Engineer: The target is a STAS/SEC14 domain-containing protein from Maritimibacter.

Target sequence: MIDTKLIGTTMTLTLDGVVEAQDVRATHEALETAFLGQSNLNLVVDMSDWTDMTEDAIHEDMALELKLLGKLGRIDRIALISDKNWIGAVANLFEPWLPGTEMCRFTTAARDEAQTWAMHKKDAA

Starting minibinder: HMTKKEIAKKEVEEHLKKFEKFLEENKNDKDYGKFKYVYESMKKEMEEFFDDPEIDEEKVLKQAQEKVGAYFFVLI

Predicted starting complex, target first:
């Protein structure tokens, strides 16, 4: 299950349990709608209660993420909330490929800090 | 005298090697199947991208960056 909530320019994605293809489709629709109303977005991706993702959801996410080409530069900050160690490793692996996007990983105990950090404009200095 | 295509291809190859190291370090993770599927999908897509005879030398670096960057969102 994925719940989406847009407050200002910050969208919070809360993953809970098993993510299915319908969750991925609804999330991408919410992102597309948010980009119609906002020039740039911040993301908070809360994966603290996420356990698994169906094979169909992975394939759907692959197809739908390619439709976001040209919009990735409109994401200013991504806060990743998870206690899983590989989340930080993946963020470090891909950060050079998302220039202009600042990523920071937070533990599940730091959800409020993650939200506050994501809402701040990226500092040029 | 490297072209922009050659620079982009080299950077993607280096990224794939780092991703392979990530796969090895996480081969016992329950999500390993997803990591490997994404790796192989990305590798295939980028090989097809660089083999395109209509590739635009002026856009190749940005296009490669966007294609690879999109796979981050598939992994998470």
């Amino acid at each position: 299950m994925i719940d989406t909530k847009l407050i200002g320019t910050t969208m919070t994605l809360t993953l809970d349990g098993v993510v299915e293809a319908q969750d991925v489709r609804a999330t991408h629709e919410a992102l597309e709608t948010a980009f119609l109303g906002q020039s740039n977005l911040n993301l908070v991706v809360d994966m603290s209660d996420w356990t698994d993702m169906t094979e169909d959801a992975i394939h759907e996410d692959m197809a739908l993420e390619l439709k976001l080409l040209g919009k990735l530069g409109r994401i200013d900050r991504i806060a990743l909330i998870s206690d899983k160690n590989w989340i930080g490793a993946v963020a470090n692996l891909f950060e050079p490929w998302l220039p202009g996007t600042e990523m920071c990983r937070f533990t599940t105990a730091a959800r409020d800090e993650a939200q506050t950090w994501a809402m701040h404009k990226k500092d040029a200095a | 005298h490297m072209t922009k295509k050659e620079i982009a291809k080299k950077e993607v190859e280096e990224h794939l090697k780092k991703f392979e190291k990530f796969l090895e370090e996480n081969k016992n993770d329950k999500d390993y199947g997803k990591f490997k599927y994404v790796y192989e999908s990305m590798k295939k897509e980028m090989e097809e991208f660089f083999d395109d005879p209509e590739i635009d030398e002026e856009k190749v670096l940005k296009q490669a960056q966007e294609k690879v960057g999109a796979y981050f969102f598939v992994l998470i």

Analyst: All structures and outcomes here are computed predictions, with no binding measurements behind them.

Engineer: Suppose E11P/F72H/L75S is introduced into the binder. What happens to its binding?

Analyst: It probably weakens greatly, so the starting design stays. Binder Phe72 and Leu75 originally cover a hydrophobic patch around target Val90 and Phe94. Polar replacements may suit that patch poorly, and Pro11 may disturb the binder's first helix, but the variant cannot be placed reliably.

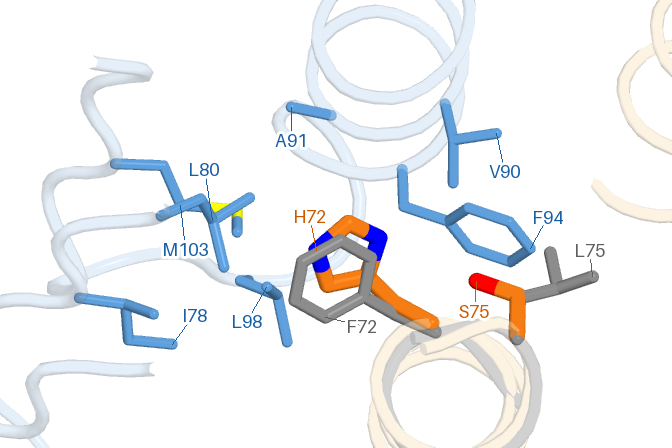
F72H/L75S near target Leu80, Val90 and Phe94, with old side chains gray, new ones orange and target residues blue. The close-ups each come from a single predicted structure, whose polar contacts are dashed; some don't hold up in repeat predictions, and the text doesn't count them.

Engineer: Is F19L/D29A/E45K expected to enhance or reduce affinity?

Analyst: It is expected to reduce it, and is dropped. Binder Phe19 touches target Leu93 and Phe94, whereas the smaller leucine reaches only Phe94. The other two positions have little contact to lose, so reduced aromatic packing is a plausible cause.

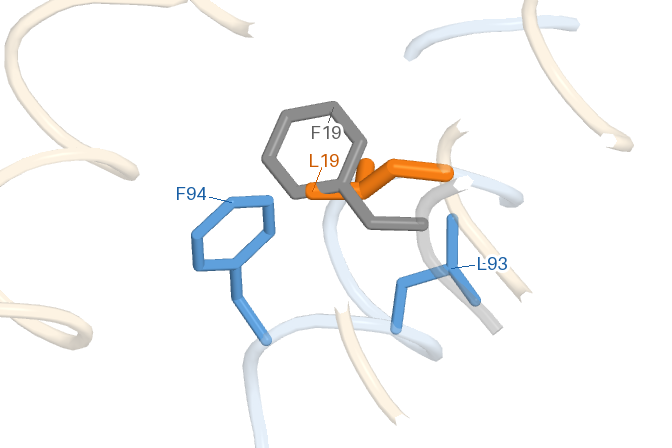
F19L beside target Leu93 and Phe94.

Engineer: What's the likely effect of E11R/V74S?

Analyst: Likely a gain in binding, making this the best design so far. Binder Arg11 lies against target Trp97, as glutamate did. Binder Ser74 keeps valine's contact with target Met62 but loses Glu65, and a hydrogen bond to target His59 disappears. These contacts don't explain the gain.

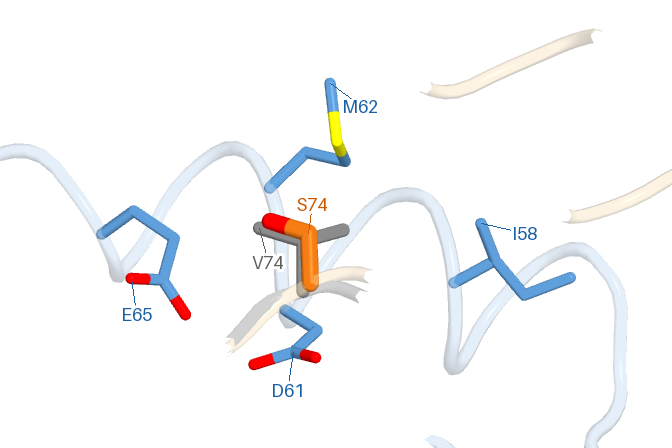
V74S beside target Met62 and Glu65.

Engineer: Gain, loss or no change from adding D31Q/A70I?

Analyst: A predicted gain, and both mutations carry forward. In the binder's loop, Gln31 replaces a like-charge pairing with target Asp52 by a hydrogen bond, and touches target Trp50. On the binder's third helix, Ile70 reaches target Leu66, Leu69 and Leu72, where alanine offered little. Binder Ser74 also gains hydrogen bonds to target Glu65. Both charge relief and hydrophobic packing could contribute.

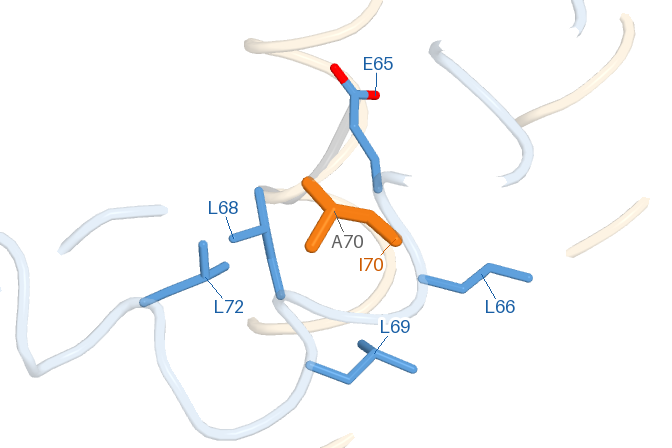
A70I among target Leu66, Leu69 and Leu72.

Engineer: Does R11N/K34Y/I70F improve complementarity with the target?

Analyst: No, predicted binding worsens sharply, and the mutations are discarded. Binder Asn11 and Tyr34 retain their respective target partners, Trp97 and Ile58. Binder Phe70, however, leaves the three target leucines for Glu65, suggesting that a rigid ring fits less well than branched isoleucine.

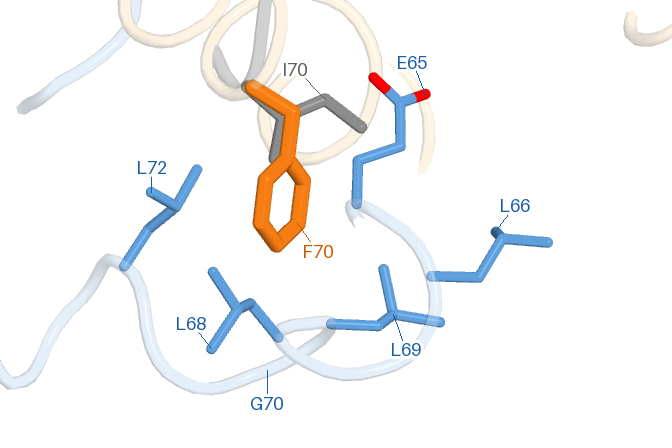
I70F near target Glu65, Leu66, Leu69 and Leu72.

Engineer: Is the V68I/I70A/F72W version a better binder than the best design so far?

Analyst: No, it is predicted to be poorer and isn't kept. Binder Ile68 adds contact with target Phe94, but binder Ala70 gives up the target's leucines. The bulkier binder Trp72 trades target Leu80 and Val90 for Leu43 and Ile78, while its neighbour Phe73 loses packing. Those losses may outweigh the additions.

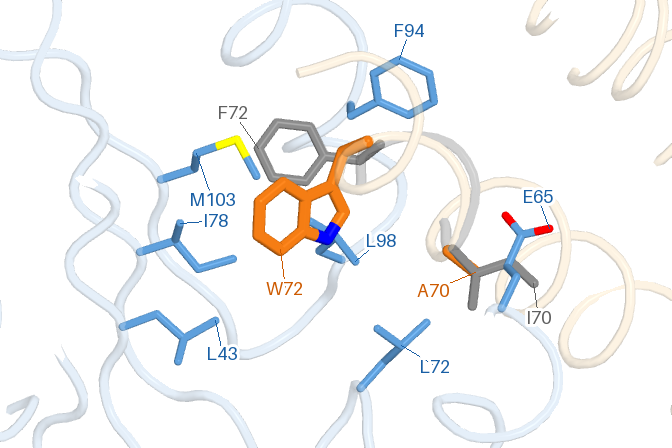
I70A/F72W near target Leu43, Glu65, Ile78 and Phe94.

Engineer: Suppose the binder receives E66D/L75F. What happens to binding?

Analyst: Probably little change, so the best design so far stands. Binder Asp66 settles against target Leu72, which glutamate only grazed. Binder Phe75 keeps leucine's contacts with target Val90 and Phe94 and adds Trp86. The extra packing brings no evident benefit.

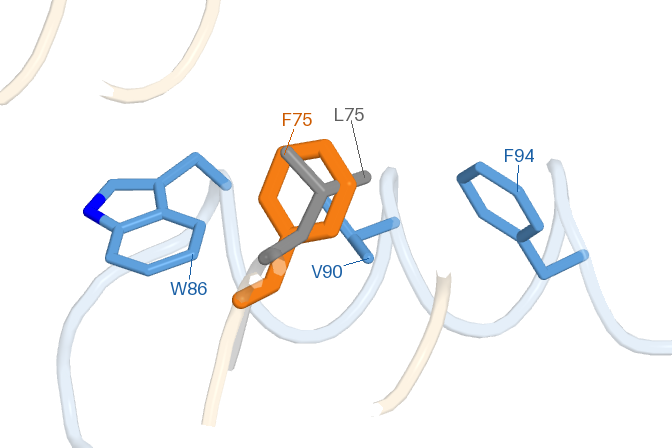
L75F beside target Trp86, Val90 and Phe94.

Engineer: Should E66R/F73L/L75G enhance or reduce affinity?

Analyst: It is expected to reduce it greatly, so it is set aside. Binder Leu73 keeps target Glu65 but loses phenylalanine's reach to Leu68, Leu72 and Ile78. Binder Gly75 has no side chain to cover target Val90 and Phe94, and may loosen the helix. Binder Arg66 gains target Leu69, apparently too little to compensate.

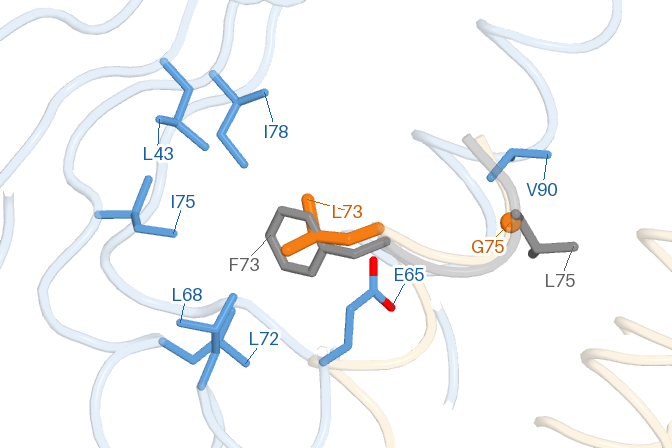
F73L/L75G near target Leu68, Leu72, Ile78 and Val90.

Engineer: What's the likely effect of D29E/L75F?

Analyst: Likely no real change, and the pair isn't adopted. The longer Glu29 in the binder's loop rests against target Trp86, which aspartate only brushed. Binder Phe75 again adds that tryptophan while still covering target Val90 and Phe94. More contact with target Trp86 seems insufficient by itself, and binder position 75 appears to tolerate either leucine or phenylalanine.

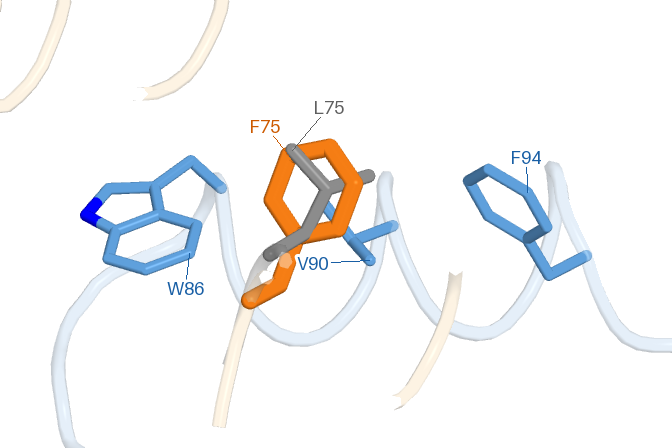
L75F with target Trp86, Val90 and Phe94.

Engineer: Gain, loss or no change from F35V/E66M?

Analyst: A large predicted loss, and neither mutation is kept. Phe35 on the binder's second helix rests against target Trp86, which valine scarcely reaches. Binder Met66 gains target Leu69. The lost aromatic contact is a reasonable suspect, though this step doesn't isolate it.

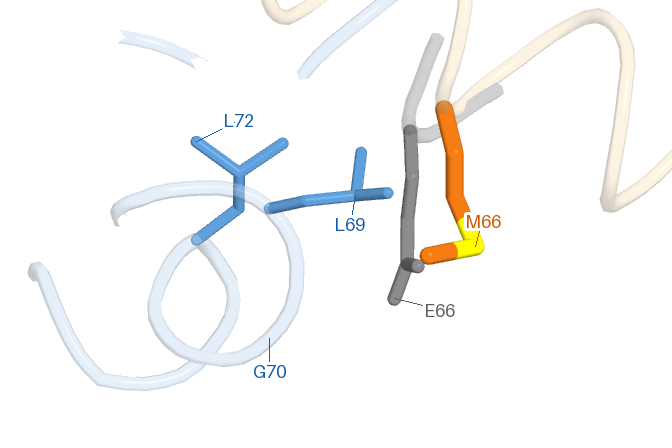
E66M near target Leu69, Gly70 and Leu72.

Engineer: Does K34M/E66D/L75F improve complementarity at the interface?

Analyst: Yes, predicted binding improves, and this becomes the best design so far. Binder Asp66 and Phe75 again add target Leu72 and Trp86. That pair alone is neutral, which points to K34M. Methionine touches target Ile58 as lysine did, but its uncharged side chain probably suits that hydrophobic neighbour better.

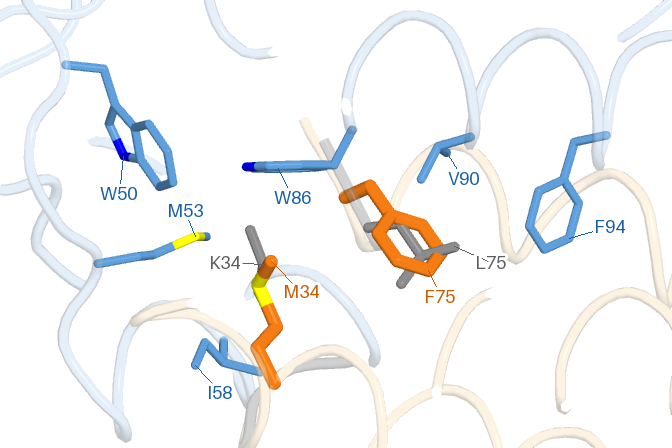
K34M/L75F near target Ile58, Trp86, Val90 and Phe94.

Engineer: Is the F22D/K30A/G69N version a better binder than that?

Analyst: No, it is predicted to be far poorer and is dropped. No dependable bound arrangement emerges. Binder Asp22 would put charge where phenylalanine covered target Trp86, Ala89 and Val90. Binder Ala30 cannot make lysine's salt bridge to target Asp52 or its hydrogen bond to the Thr51 backbone, and binder Asn69 may crowd target Trp97.

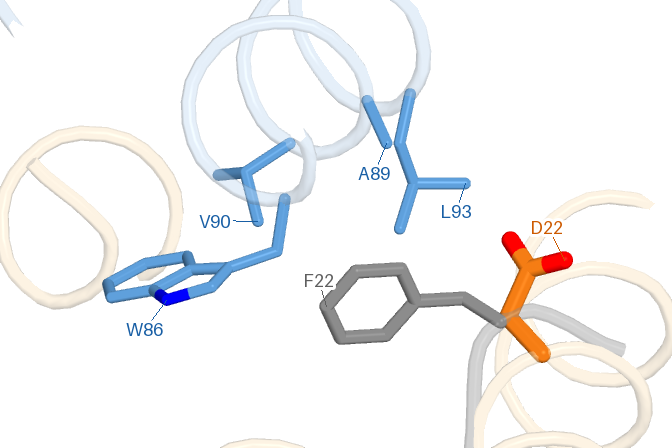
F22D laid onto the earlier design's pose, near target Trp86, Ala89 and Val90.

Engineer: Suppose R11V/M34W goes into the binder. What happens to binding?

Analyst: It probably weakens, so binder Arg11 and Met34 stay. Valine still touches target Trp97, while tryptophan extends beyond target Ile58 to Trp50, Met53 and Trp86. The broader contact leaves the loss unexplained.

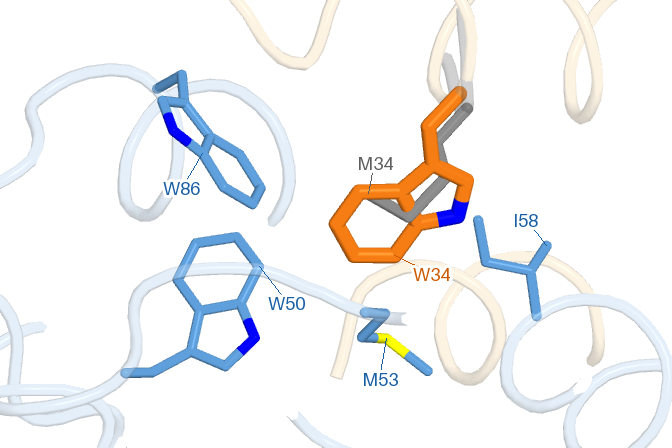
M34W among target Trp50, Met53, Ile58 and Trp86.

Engineer: Is F22M/Y37M expected to enhance or reduce affinity?

Analyst: It is expected to reduce it greatly, and is discarded. Binder Met22 exchanges target Trp86 for Leu93. Binder Met37 keeps target Ile58 but trades His59 and Met62 for Glu55. Flexible methionines may be poor substitutes for broad aromatic faces here.

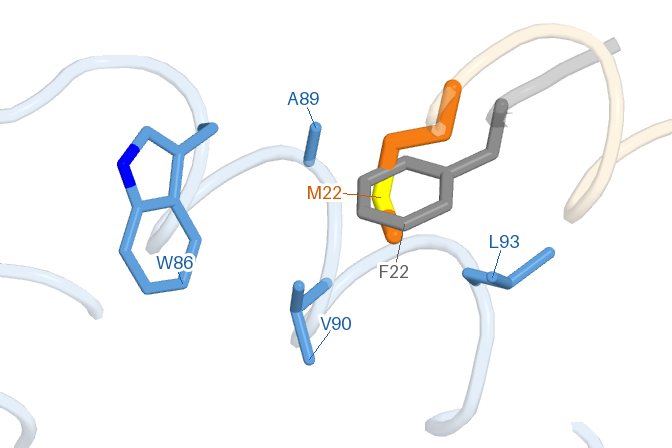
F22M beside target Trp86, Ala89, Val90 and Leu93.

Engineer: What's the likely effect of R11I/Y71I/S74W?

Analyst: Likely a large loss in binding, so nothing carries forward. The mutations remove binder Tyr71's ring from target Met62 and Phe94, and replace the small serine bonded to target Glu65 with bulky tryptophan. Either could hurt, as could changing the partner of target Trp97, but the modelled complex is too uncertain to show new contacts.

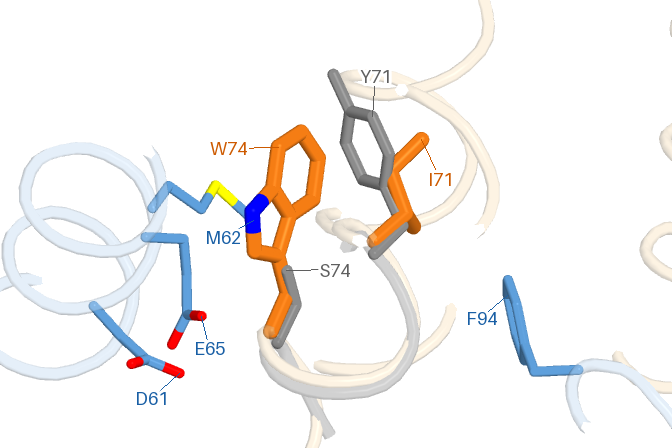
Y71I/S74W near target Met62, Glu65 and Phe94.

Engineer: Gain, loss or no change from F72W/S74N?

Analyst: A large predicted loss, and both are dropped. Binder Trp72 touches the same target residues as phenylalanine. Binder Asn74 retains a hydrogen bond to target Glu65 but loses the backbone one. Crowding is possible, although these modest contact changes don't account for so large a decline.

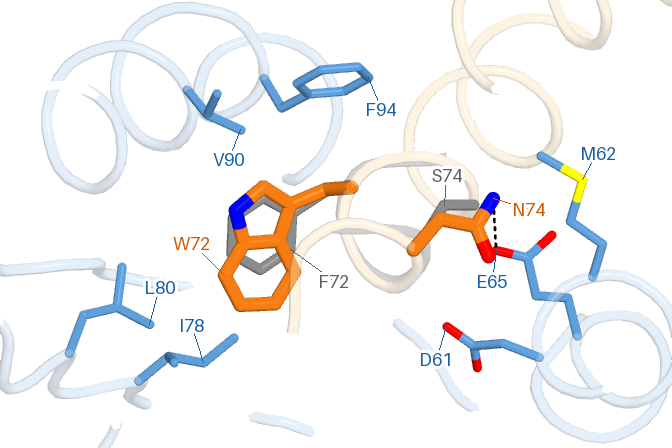
F72W/S74N near target Met62, Glu65, Leu80 and Phe94.

Engineer: Does D29I/I70Y improve the fit to the target?

Analyst: No, modelled binding worsens, and the pair isn't kept. Binder Ile29 gains target Trp86, but binder Tyr70 holds only target Leu72, losing Glu65, Leu68 and Leu69. Again, a ring seems less suited to this spot than isoleucine.

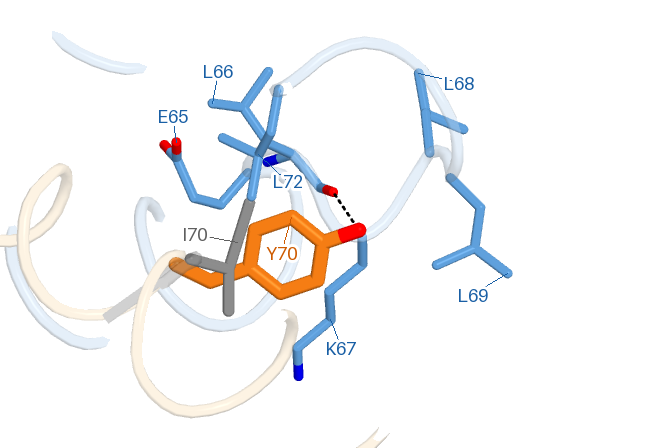
I70Y near target Glu65, Leu68, Leu69 and Leu72.

Engineer: Is the G69P/Y71L/F73V version a better binder than the best design so far?

Analyst: No, it is predicted to be much poorer and is set aside. Its placement on the target is unreliable. Proline may distort the binder's third helix, while leucine and valine replace rings that covered target Met62 and Phe94 and the patch around Leu72 and Ile78.

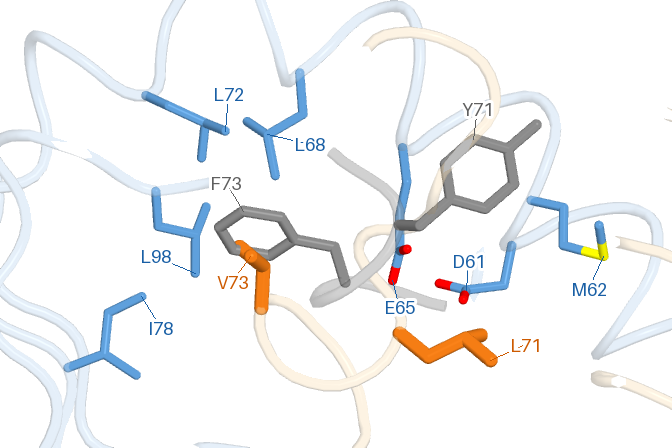
Y71L/F73V near target Met62, Leu68, Leu72 and Ile78.

Engineer: Suppose R11K/M34Q/G69L is introduced. What happens to binding?

Analyst: It probably weakens greatly, so none is retained. Binder Lys11 stays against target Trp97, but the binder's polar Gln34 loses target Ile58. Binder Leu69 presses on target Trp97 and Leu98, which glycine only brushed, while binder Val12 and Tyr37 lose contacts. The added bulk may shift the interface.

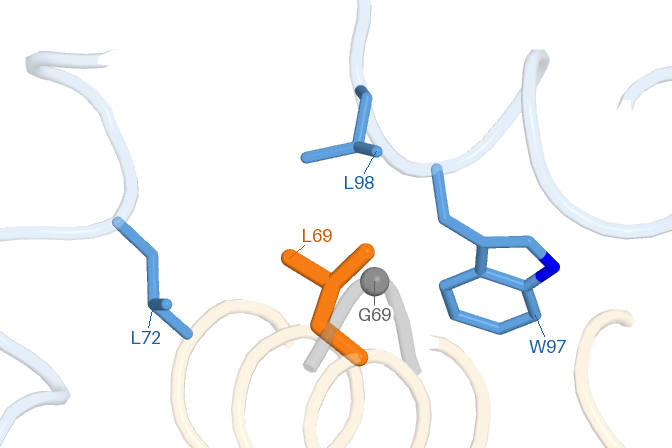
G69L beside target Leu72, Trp97 and Leu98.

Engineer: Which design is best overall?

Analyst: The one carrying E11R/D31Q/K34M/E66D/A70I/V74S/L75F. It is predicted to bind far better than the start, with a confidently modelled interface.

Final sequence: HMTKKEIAKKRVEEHLKKFEKFLEENKNDKQYGMFKYVYESMKKEMEEFFDDPEIDEEKVLKQAQDKVGIYFFSFI

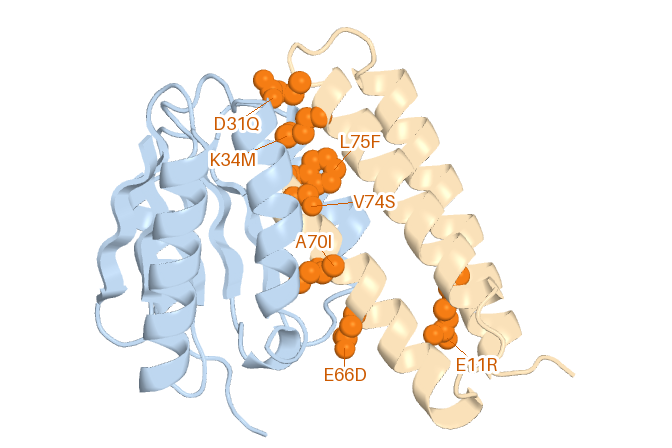
The final complex, with the target pale blue, the binder pale orange and side chains that differ from the start as orange spheres.

Engineer: What does this target want from a binder?

Analyst: The predictions favor a broad hydrophobic face. On the binder's first two helices, aromatic Phe19, Phe22 and Phe35 cover the target's Trp86 to Phe94 stretch, and Tyr37 meets target Ile58 and Met62. On the binder's third helix, Tyr71, Phe72 and Phe73 carry the packing, with leucine or phenylalanine at 75. The predictions also favor binder Ile70 against the target's leucines and Met34 beside target Ile58, with polar partners for the target's acids: binder Lys30 and Gln31 for Asp52, and binder Ser74 for Glu65.

The mutations all come in groups, so individual warnings are inferences. Still, the predictions argue against shrinking the binder's aromatic residues or making them polar, placing proline in its helices, putting rings at 70, and adding bulk at 69, 72 or 74.